# Mutating a minibinder against an NRDE family protein

The target is an NRDE family protein from a Calditrichota bacterium.

Target sequence: MCTVTWIHRPGGYELCFNRDELKTRLIAHPPSIHREGRLHYIAPIDADAGGTWIGVNQFGITICLLNFYHAAMNRQLSAEDYTSRGLLVKSLLTHETLSDIFGQYSKAELRQFRPFKLLAIGPESAVQGLVWDGTNAEIARNPEPPLSSSSFLSEQVIEQRRRLFREIRAREGNASEALIDYHRSHFPEKGPFSVCMHREEAHTVSFSRVVVTAEHITFHYTSGAPCETPFLEPVSMARAAGG

Starting binder sequence: RRVYMKKEKKKAKTPQEKYDLTMELANGEEVLMTADDFLAFALFADALFVYLEEYSDDEEQFQQVAEVDQKLQAMYIEWQANGGADEVRVKLKN

All structures and outcomes here are computed rather than measured, so real binding may differ.

## Round 1: Val50Pro

Relative to the starting design, our first reference, is the Val50Pro variant predicted to bind more tightly or more loosely? Far more loosely. Val50, in the binder's second helix, rests against the target's Met1, Leu22 and Tyr69. With proline there, the binder cannot be placed reliably on the target. Proline lacks a backbone hydrogen-bond donor and probably disrupts the helix. Valine stays.

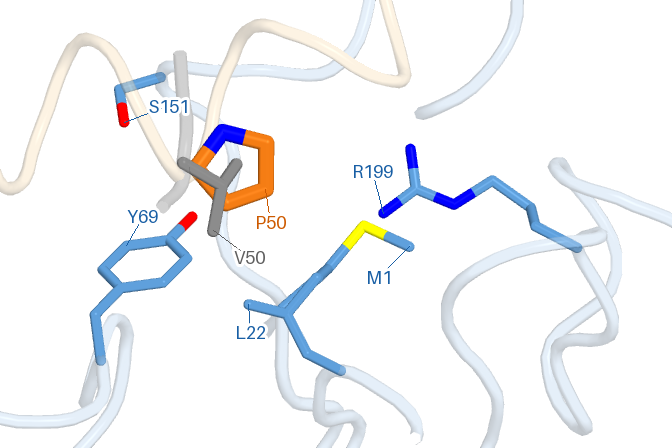
Val50Pro, with the old side chain in gray, the new one in orange, and target residues including Met1, Leu22 and Tyr69 in blue. The close-ups each come from a single predicted structure, whose polar contacts are dashed; the text follows the consensus of the predictions, so the two can differ.

## Round 2: Glu67Asp

Would you expect Glu67Asp to destabilise the complex? No, predicted stability stays about the same. Neither side chain at this position in the binder's third helix keeps a contact with the target, so shortening it while preserving the charge probably matters little. The reference is unchanged.

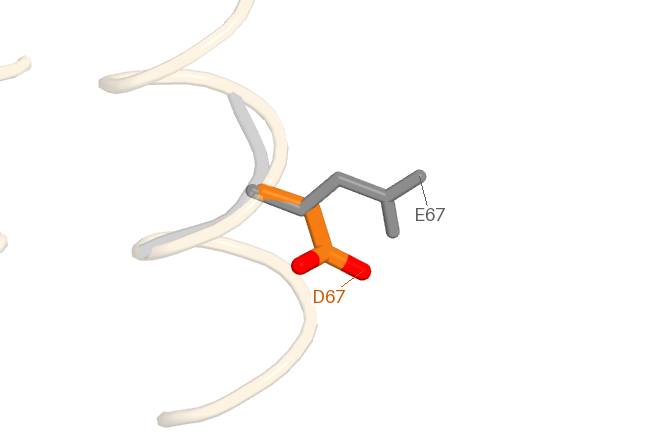
Glu67Asp, with no target residue near enough to draw.

## Round 3: Ala42Gln, Phe49Tyr, Glu59Gln and Phe62Ile

Do Ala42Gln, Phe49Tyr, Glu59Gln and Phe62Ile together improve binding? No, the prediction is a regression. In the binder's third helix, Gln59 loses the salt bridge to target Arg75, and Ile62 loses the ring's packing against target Ala72 and Arg75. In the second, Gln42 still meets target Phe152, while Tyr49 gains a hydrogen bond to the backbone of target His70. The losses may outweigh that gain, but no single mutation can be blamed. None is kept.

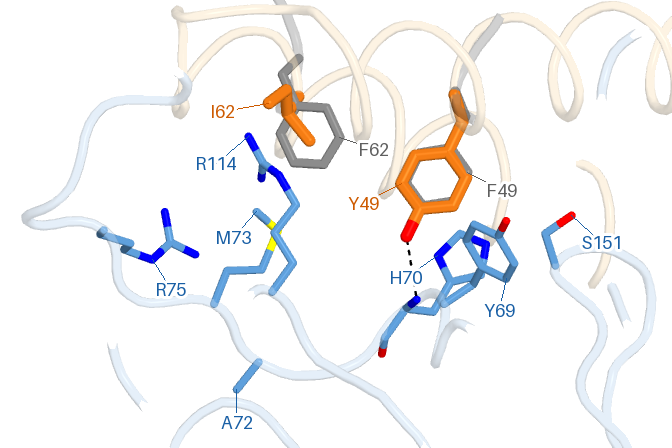
Phe49Tyr and Phe62Ile near target Tyr69, His70, Ala72 and Arg75.

## Round 4: Met5Val, Met75Ile, Trp79His and Lys91Arg

Judge the variant carrying Met5Val, Met75Ile, Trp79His and Lys91Arg: does binding drop? No, it is predicted to hold steady. Binder positions 5 and 91 lie in loops, 75 and 79 in the third helix, and none engages the target consistently before or after. The reference stands.

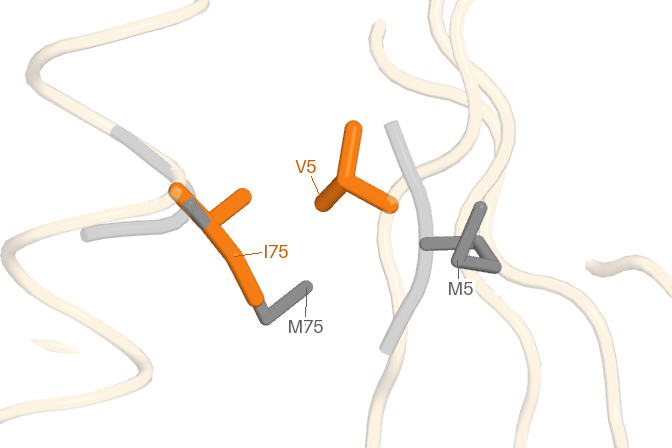
Met5Val and Met75Ile, with the old binder overlaid on the new pose and no target residue in range.

## Round 5: Ala47Ser

Can you tell whether Ala47Ser affects binding? In the prediction, it doesn't appear to. Ala47, in the binder's second helix, touches target Glu201. Serine keeps that contact and adds hydrogen bonds to target Arg199 and Glu201, which may only repay the cost of taking polar groups out of water. Alanine remains.

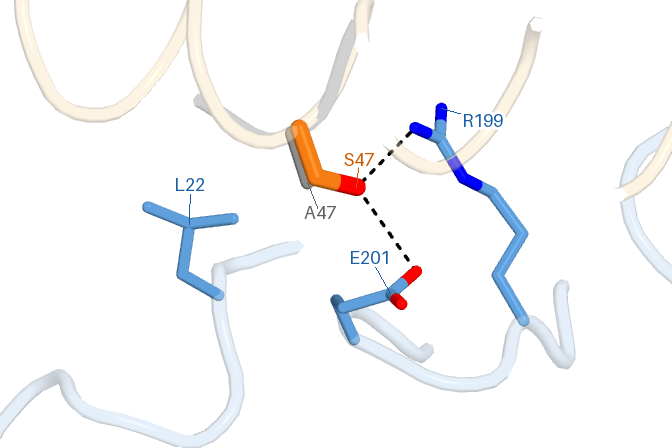
Ala47Ser beside target Leu22, Arg199 and Glu201.

## Round 6: Phe49Asn, Tyr51Leu, Glu53Ala and Glu54Asp

Do Phe49Asn, Tyr51Leu, Glu53Ala and Glu54Asp make a tighter or a looser binder than the reference? Looser, by prediction. All four sit in the binder's second helix. Asn49 loses the packing against target Tyr69 and Ala72, and Ala53 gives up target Ala72 and a salt bridge to target Arg114. Leu51 still meets target Leu22, while Asp54 shifts its salt bridge from target Arg85 to Arg114. Smaller side chains plausibly cover this surface less well, and the set is dropped.

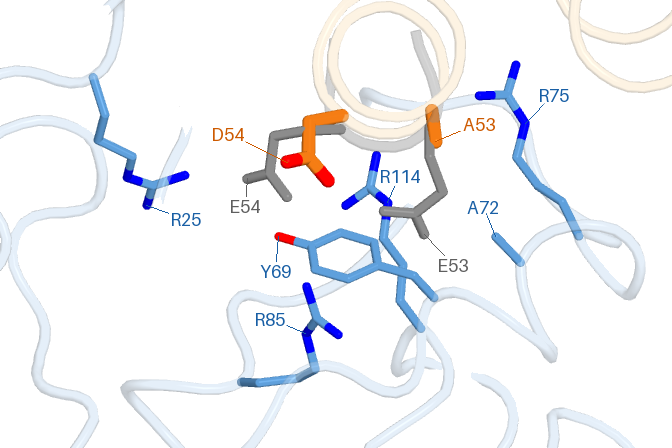
Glu53Ala and Glu54Asp near target Ala72, Arg75, Arg85 and Arg114.

## Round 7: Tyr55Lys

Would you expect Tyr55Lys to destabilise the complex? No, its computed stability is much the same. At the end of the binder's second helix, Tyr55 hydrogen-bonds to target Asp48, whereas lysine only grazes target Ala79. That bond may be dispensable, or offset by new packing elsewhere against target Met73. Tyrosine stays.

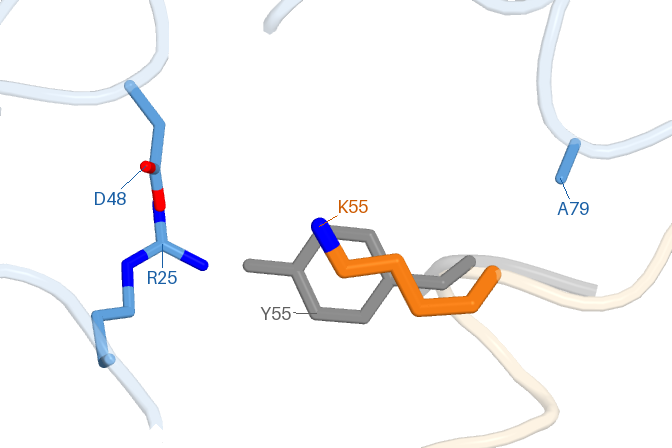
Tyr55Lys with target Arg25, Asp48 and Ala79.

## Round 8: Val50Ile

Does Val50Ile represent an improvement? No, predicted binding is neither better nor worse. Isoleucine keeps valine's contacts with target Met1, Leu22 and Tyr69 and also reaches target Ser151. The site seems to accept a slightly larger hydrophobic residue, which fits proline's problem lying in the backbone. The reference keeps valine.

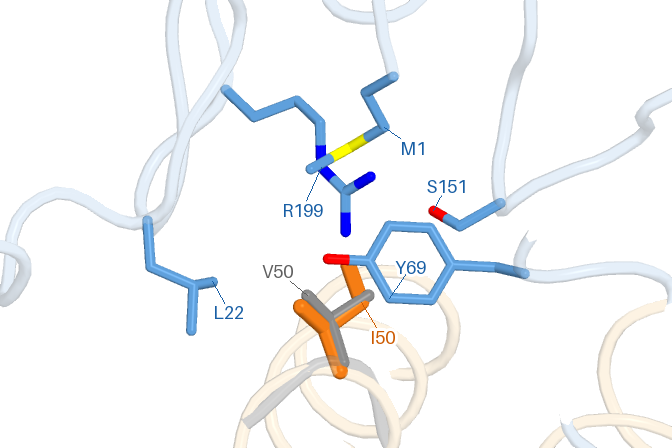
Val50Ile among target Met1, Leu22, Tyr69 and Ser151.

## Round 9: Gln73Leu

Judge the Gln73Leu variant: does binding drop? Yes, it is predicted to drop. From the binder's third helix, Gln73 hydrogen-bonds to the backbone of target Ser151 and Leu153 while leaning on target Phe152. Leucine preserves the packing, but its side chain cannot form those bonds, probably leaving the target loop's polar groups without a partner. Glutamine stays.

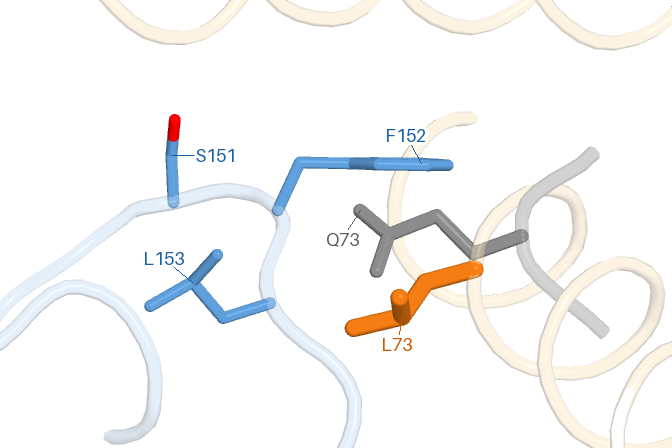
Gln73Leu beside target Ser151, Phe152 and Leu153.

## Round 10: Thr22Val, Thr34Ser, Asp46Asn and Ala85Pro

Can you tell whether Thr22Val, Thr34Ser, Asp46Asn and Ala85Pro affect binding? They seem to: predicted binding improves, and this variant becomes the reference.

Binder positions 22 (first helix), 34 (a strand) and 85 (a loop) make no lasting target contact. In the second helix, Asn46 keeps aspartate's contacts with target Ser151 and Phe152, trades the salt bridge to target Arg199 for a hydrogen bond, and adds a bond to the backbone of target Ser151. An amide can donate hydrogen bonds where a carboxylate cannot, but with four simultaneous mutations the credit cannot be assigned.

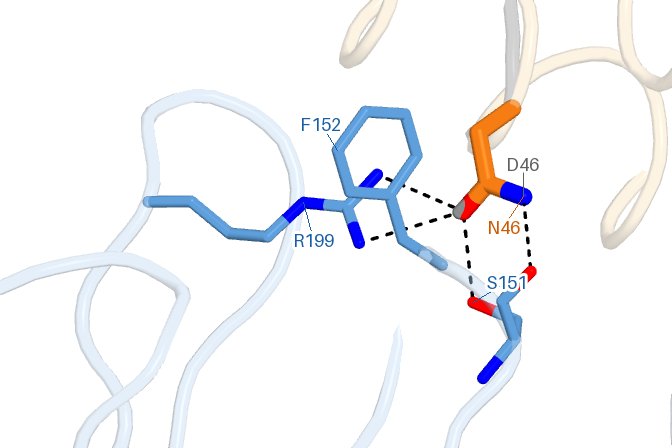
Asp46Asn with target Ser151, Phe152 and Arg199.

## Round 11: Ala42Val, Ala47Lys, Phe49Ile and Tyr55His

Against the new reference, do Ala42Val, Ala47Lys, Phe49Ile and Tyr55His tighten or loosen binding? They are predicted to loosen it greatly. Along the binder's second helix, Ile49 loses target Met73 and His55 loses the bond to target Asp48. Val42 still meets target Phe152, and Lys47 touches target Leu22 and Glu201, but neighbouring binder residues Leu39, Leu43 and Phe44 all shed contacts. Larger residues in place of the alanines may crowd the interface, though this is not tested separately. All four are discarded.

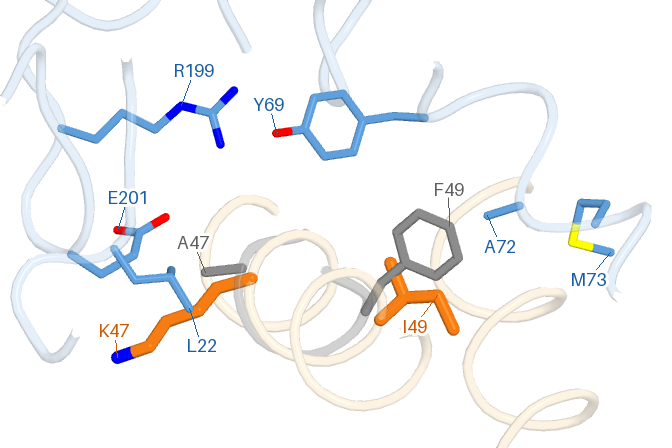
Ala47Lys and Phe49Ile near target Leu22, Met73 and Glu201.

## Round 12: Gly28Glu

Would you expect Gly28Glu to destabilise the complex? No, the complex is predicted to be stabilised, and Glu28 joins the reference. This binder loop position has no persistent target contact with either residue, and elsewhere binder Phe44 slips away from target Glu201. The contacts do not explain the gain.

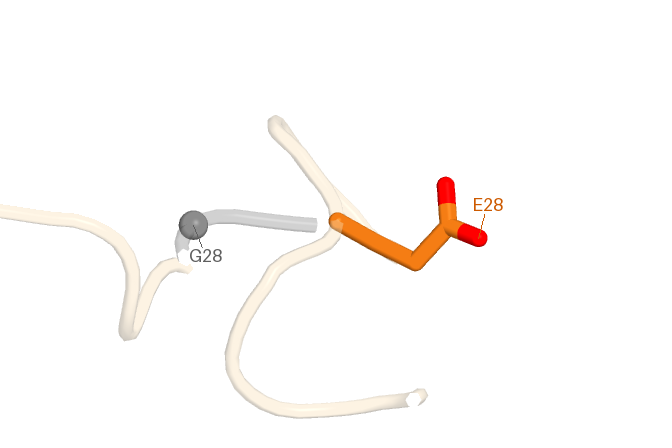
Gly28Glu, with the old binder overlaid on the new pose and no target residue close enough to show.

## Round 13: Leu43Val, Tyr51Met, Leu52Glu and Glu59Met

Do Leu43Val, Tyr51Met, Leu52Glu and Glu59Met amount to an improvement? No, modelled binding regresses. In the binder's second helix, the shorter Val43 loses target Pro192 and a backbone hydrogen bond to target Arg199. Met51 retains target Leu22, and Glu52 finds no regular partner. In the third helix, Met59 replaces the salt bridge to target Arg75 with packing. The changes at 43 and 59 are plausible causes, but neither is isolated. The reference stands.

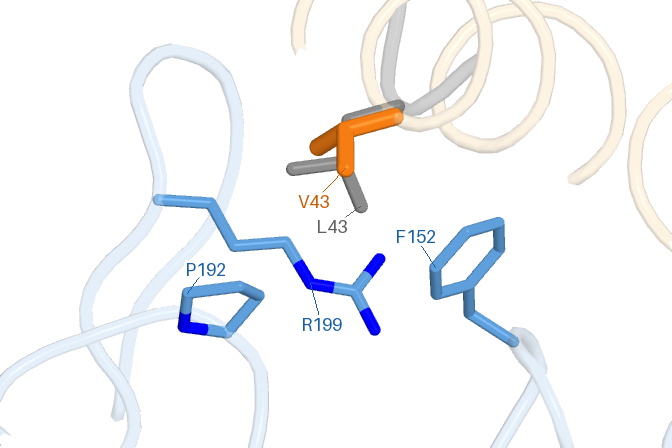
Leu43Val beside target Phe152, Pro192 and Arg199.

## Round 14: Phe49Ala

Judge the Phe49Ala variant: does binding drop? No, it is expected to hold steady. Even alanine reaches target Met73 from this second-helix position. The ring therefore seems unnecessary in this reference, a reason for caution in blaming position 49 for earlier grouped losses. With no gain, phenylalanine stays.

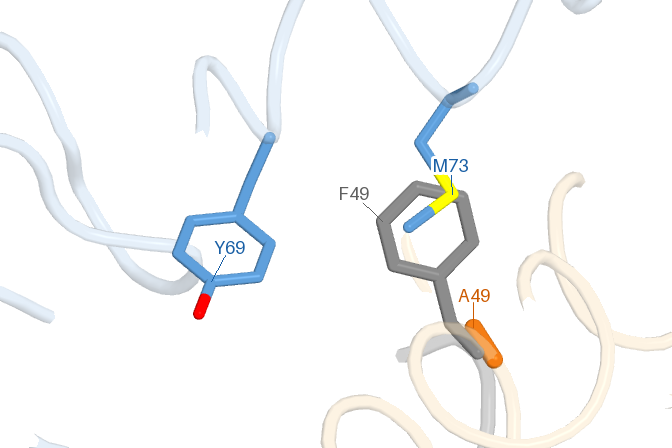
Phe49Ala with target Tyr69 and Met73.

## Round 15: Phe44Leu

Can you tell whether Phe44Leu affects binding? It doesn't appear to in the model. Either side chain merely brushes target Glu201 from the second helix. Binder Leu43 and Asn46 lose their hydrogen bonds to target Arg199, suggesting that these are not essential. The mutation is not kept.

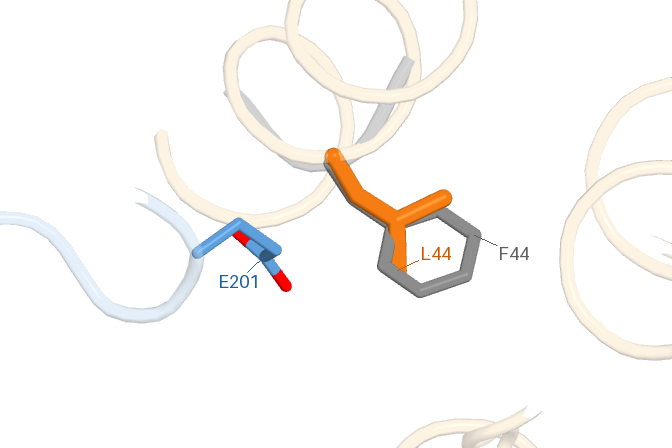
Phe44Leu near target Glu201.

## Round 16: Glu54Tyr

Is the Glu54Tyr variant a tighter or a looser binder than the reference? Neither; predicted affinity roughly matches. Late in the second helix, tyrosine gives up a salt bridge to target Arg25 but lies against target Arg25 and Arg114, keeping the backbone hydrogen bond to the latter. Aromatic rings pack well against arginine, which may compensate. Glutamate remains.

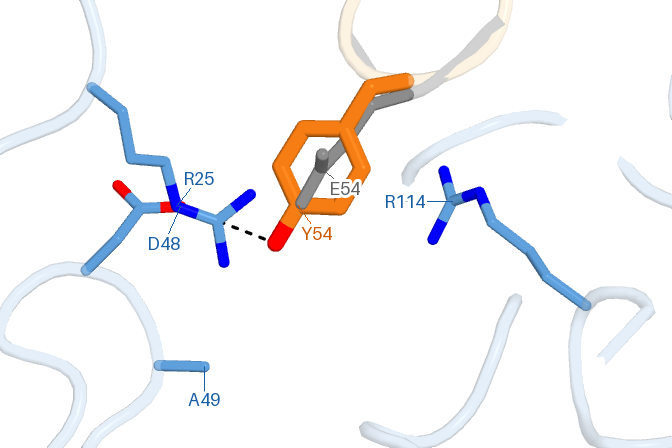
Glu54Tyr near target Arg25, Asp48 and Arg114.

## Round 17: Asn46Asp

Would you expect the reversion Asn46Asp to destabilise the complex? No, predicted stability stays about level. Aspartate loses the bond to the backbone of target Ser151 and regains the salt bridge to target Arg199, apparently an even trade. This argues against crediting Asn46 alone for round 10. The reference keeps asparagine.

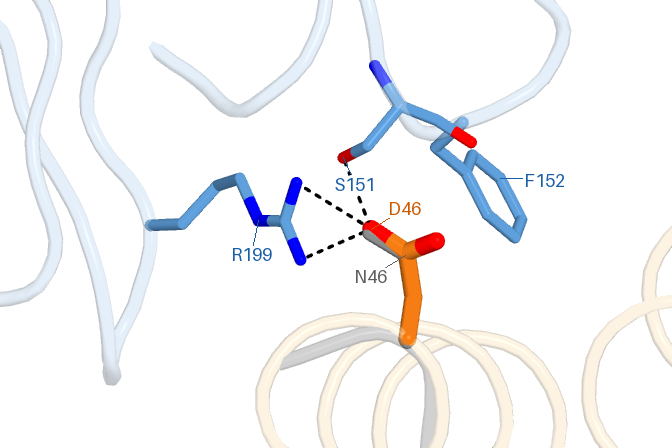
Asn46Asp with target Ser151, Phe152 and Arg199.

## Round 18: Asn46Val, Ser56Lys, Phe62Met and Gln70Arg

Do Asn46Val, Ser56Lys, Phe62Met and Gln70Arg improve binding? No, a large regression is predicted. In the reference, binder Asn46 bonds to target Ser151 and Arg199, loop residue Ser56 makes a backbone hydrogen bond to target Arg75, and the third helix's Phe62 and Gln70 touch target Met73. The variant has no trustworthy bound arrangement, so its contacts are unknown. Valine's side chain cannot hydrogen-bond, and the added positive charges may repel target arginines, but both explanations are inferences. None is kept.

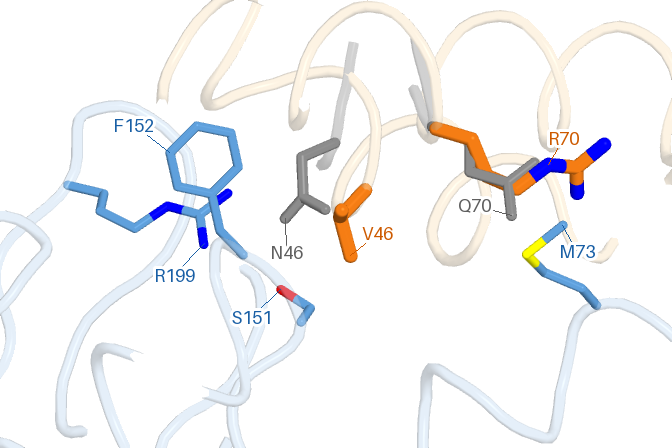
Asn46Val and Gln70Arg, overlaid on the earlier design's pose, with target Met73, Ser151, Phe152 and Arg199.

## What this target wants from a binder

The best design overall comes from round 12. It carries Thr22Val, Gly28Glu, Thr34Ser, Asp46Asn and Ala85Pro, and is predicted to bind better than the start, with a confidently modelled interface.

Final binder sequence: RRVYMKKEKKKAKTPQEKYDLVMELANEEEVLMSADDFLAFALFANALFVYLEEYSDDEEQFQQVAEVDQKLQAMYIEWQANGGPDEVRVKLKN

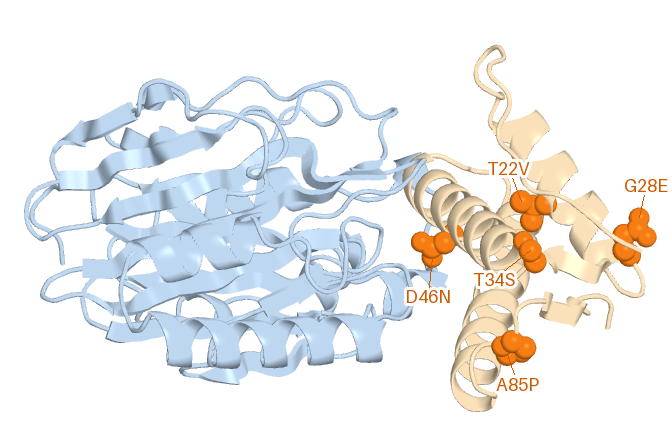
The whole final complex, with the target pale blue, the binder pale orange and side chains that differ from the start as orange spheres.

The predictions favor two helices that combine packing with hydrogen bonds around the target's Ser151–Leu153 loop. Binder Leu39, Ala42, Leu43, Tyr76 and Ile77 supply hydrophobic cover. The clearest polar preference is glutamine at binder position 73, bonding to that loop's backbone, while position 46 accepts asparagine or aspartate.

Further along the binder, they favor valine or isoleucine at 50, facing target Leu22 and Tyr69. Grouped mutations more tentatively support small residues at 42 and 47, phenylalanine at 62, and glutamates at 53 and 59 opposite target Arg114 and Arg75. Binder positions 44, 49, 54 and 55 each tolerate the single substitution tried, and positions away from the interface, such as 28, can matter too.

The predictions argue against proline within the second helix and against trading Gln73's hydrogen bonds for hydrophobic contact alone. Less certainly, they disfavor crowding the small positions, a nonpolar residue at 46, and positive charge near the target's arginines.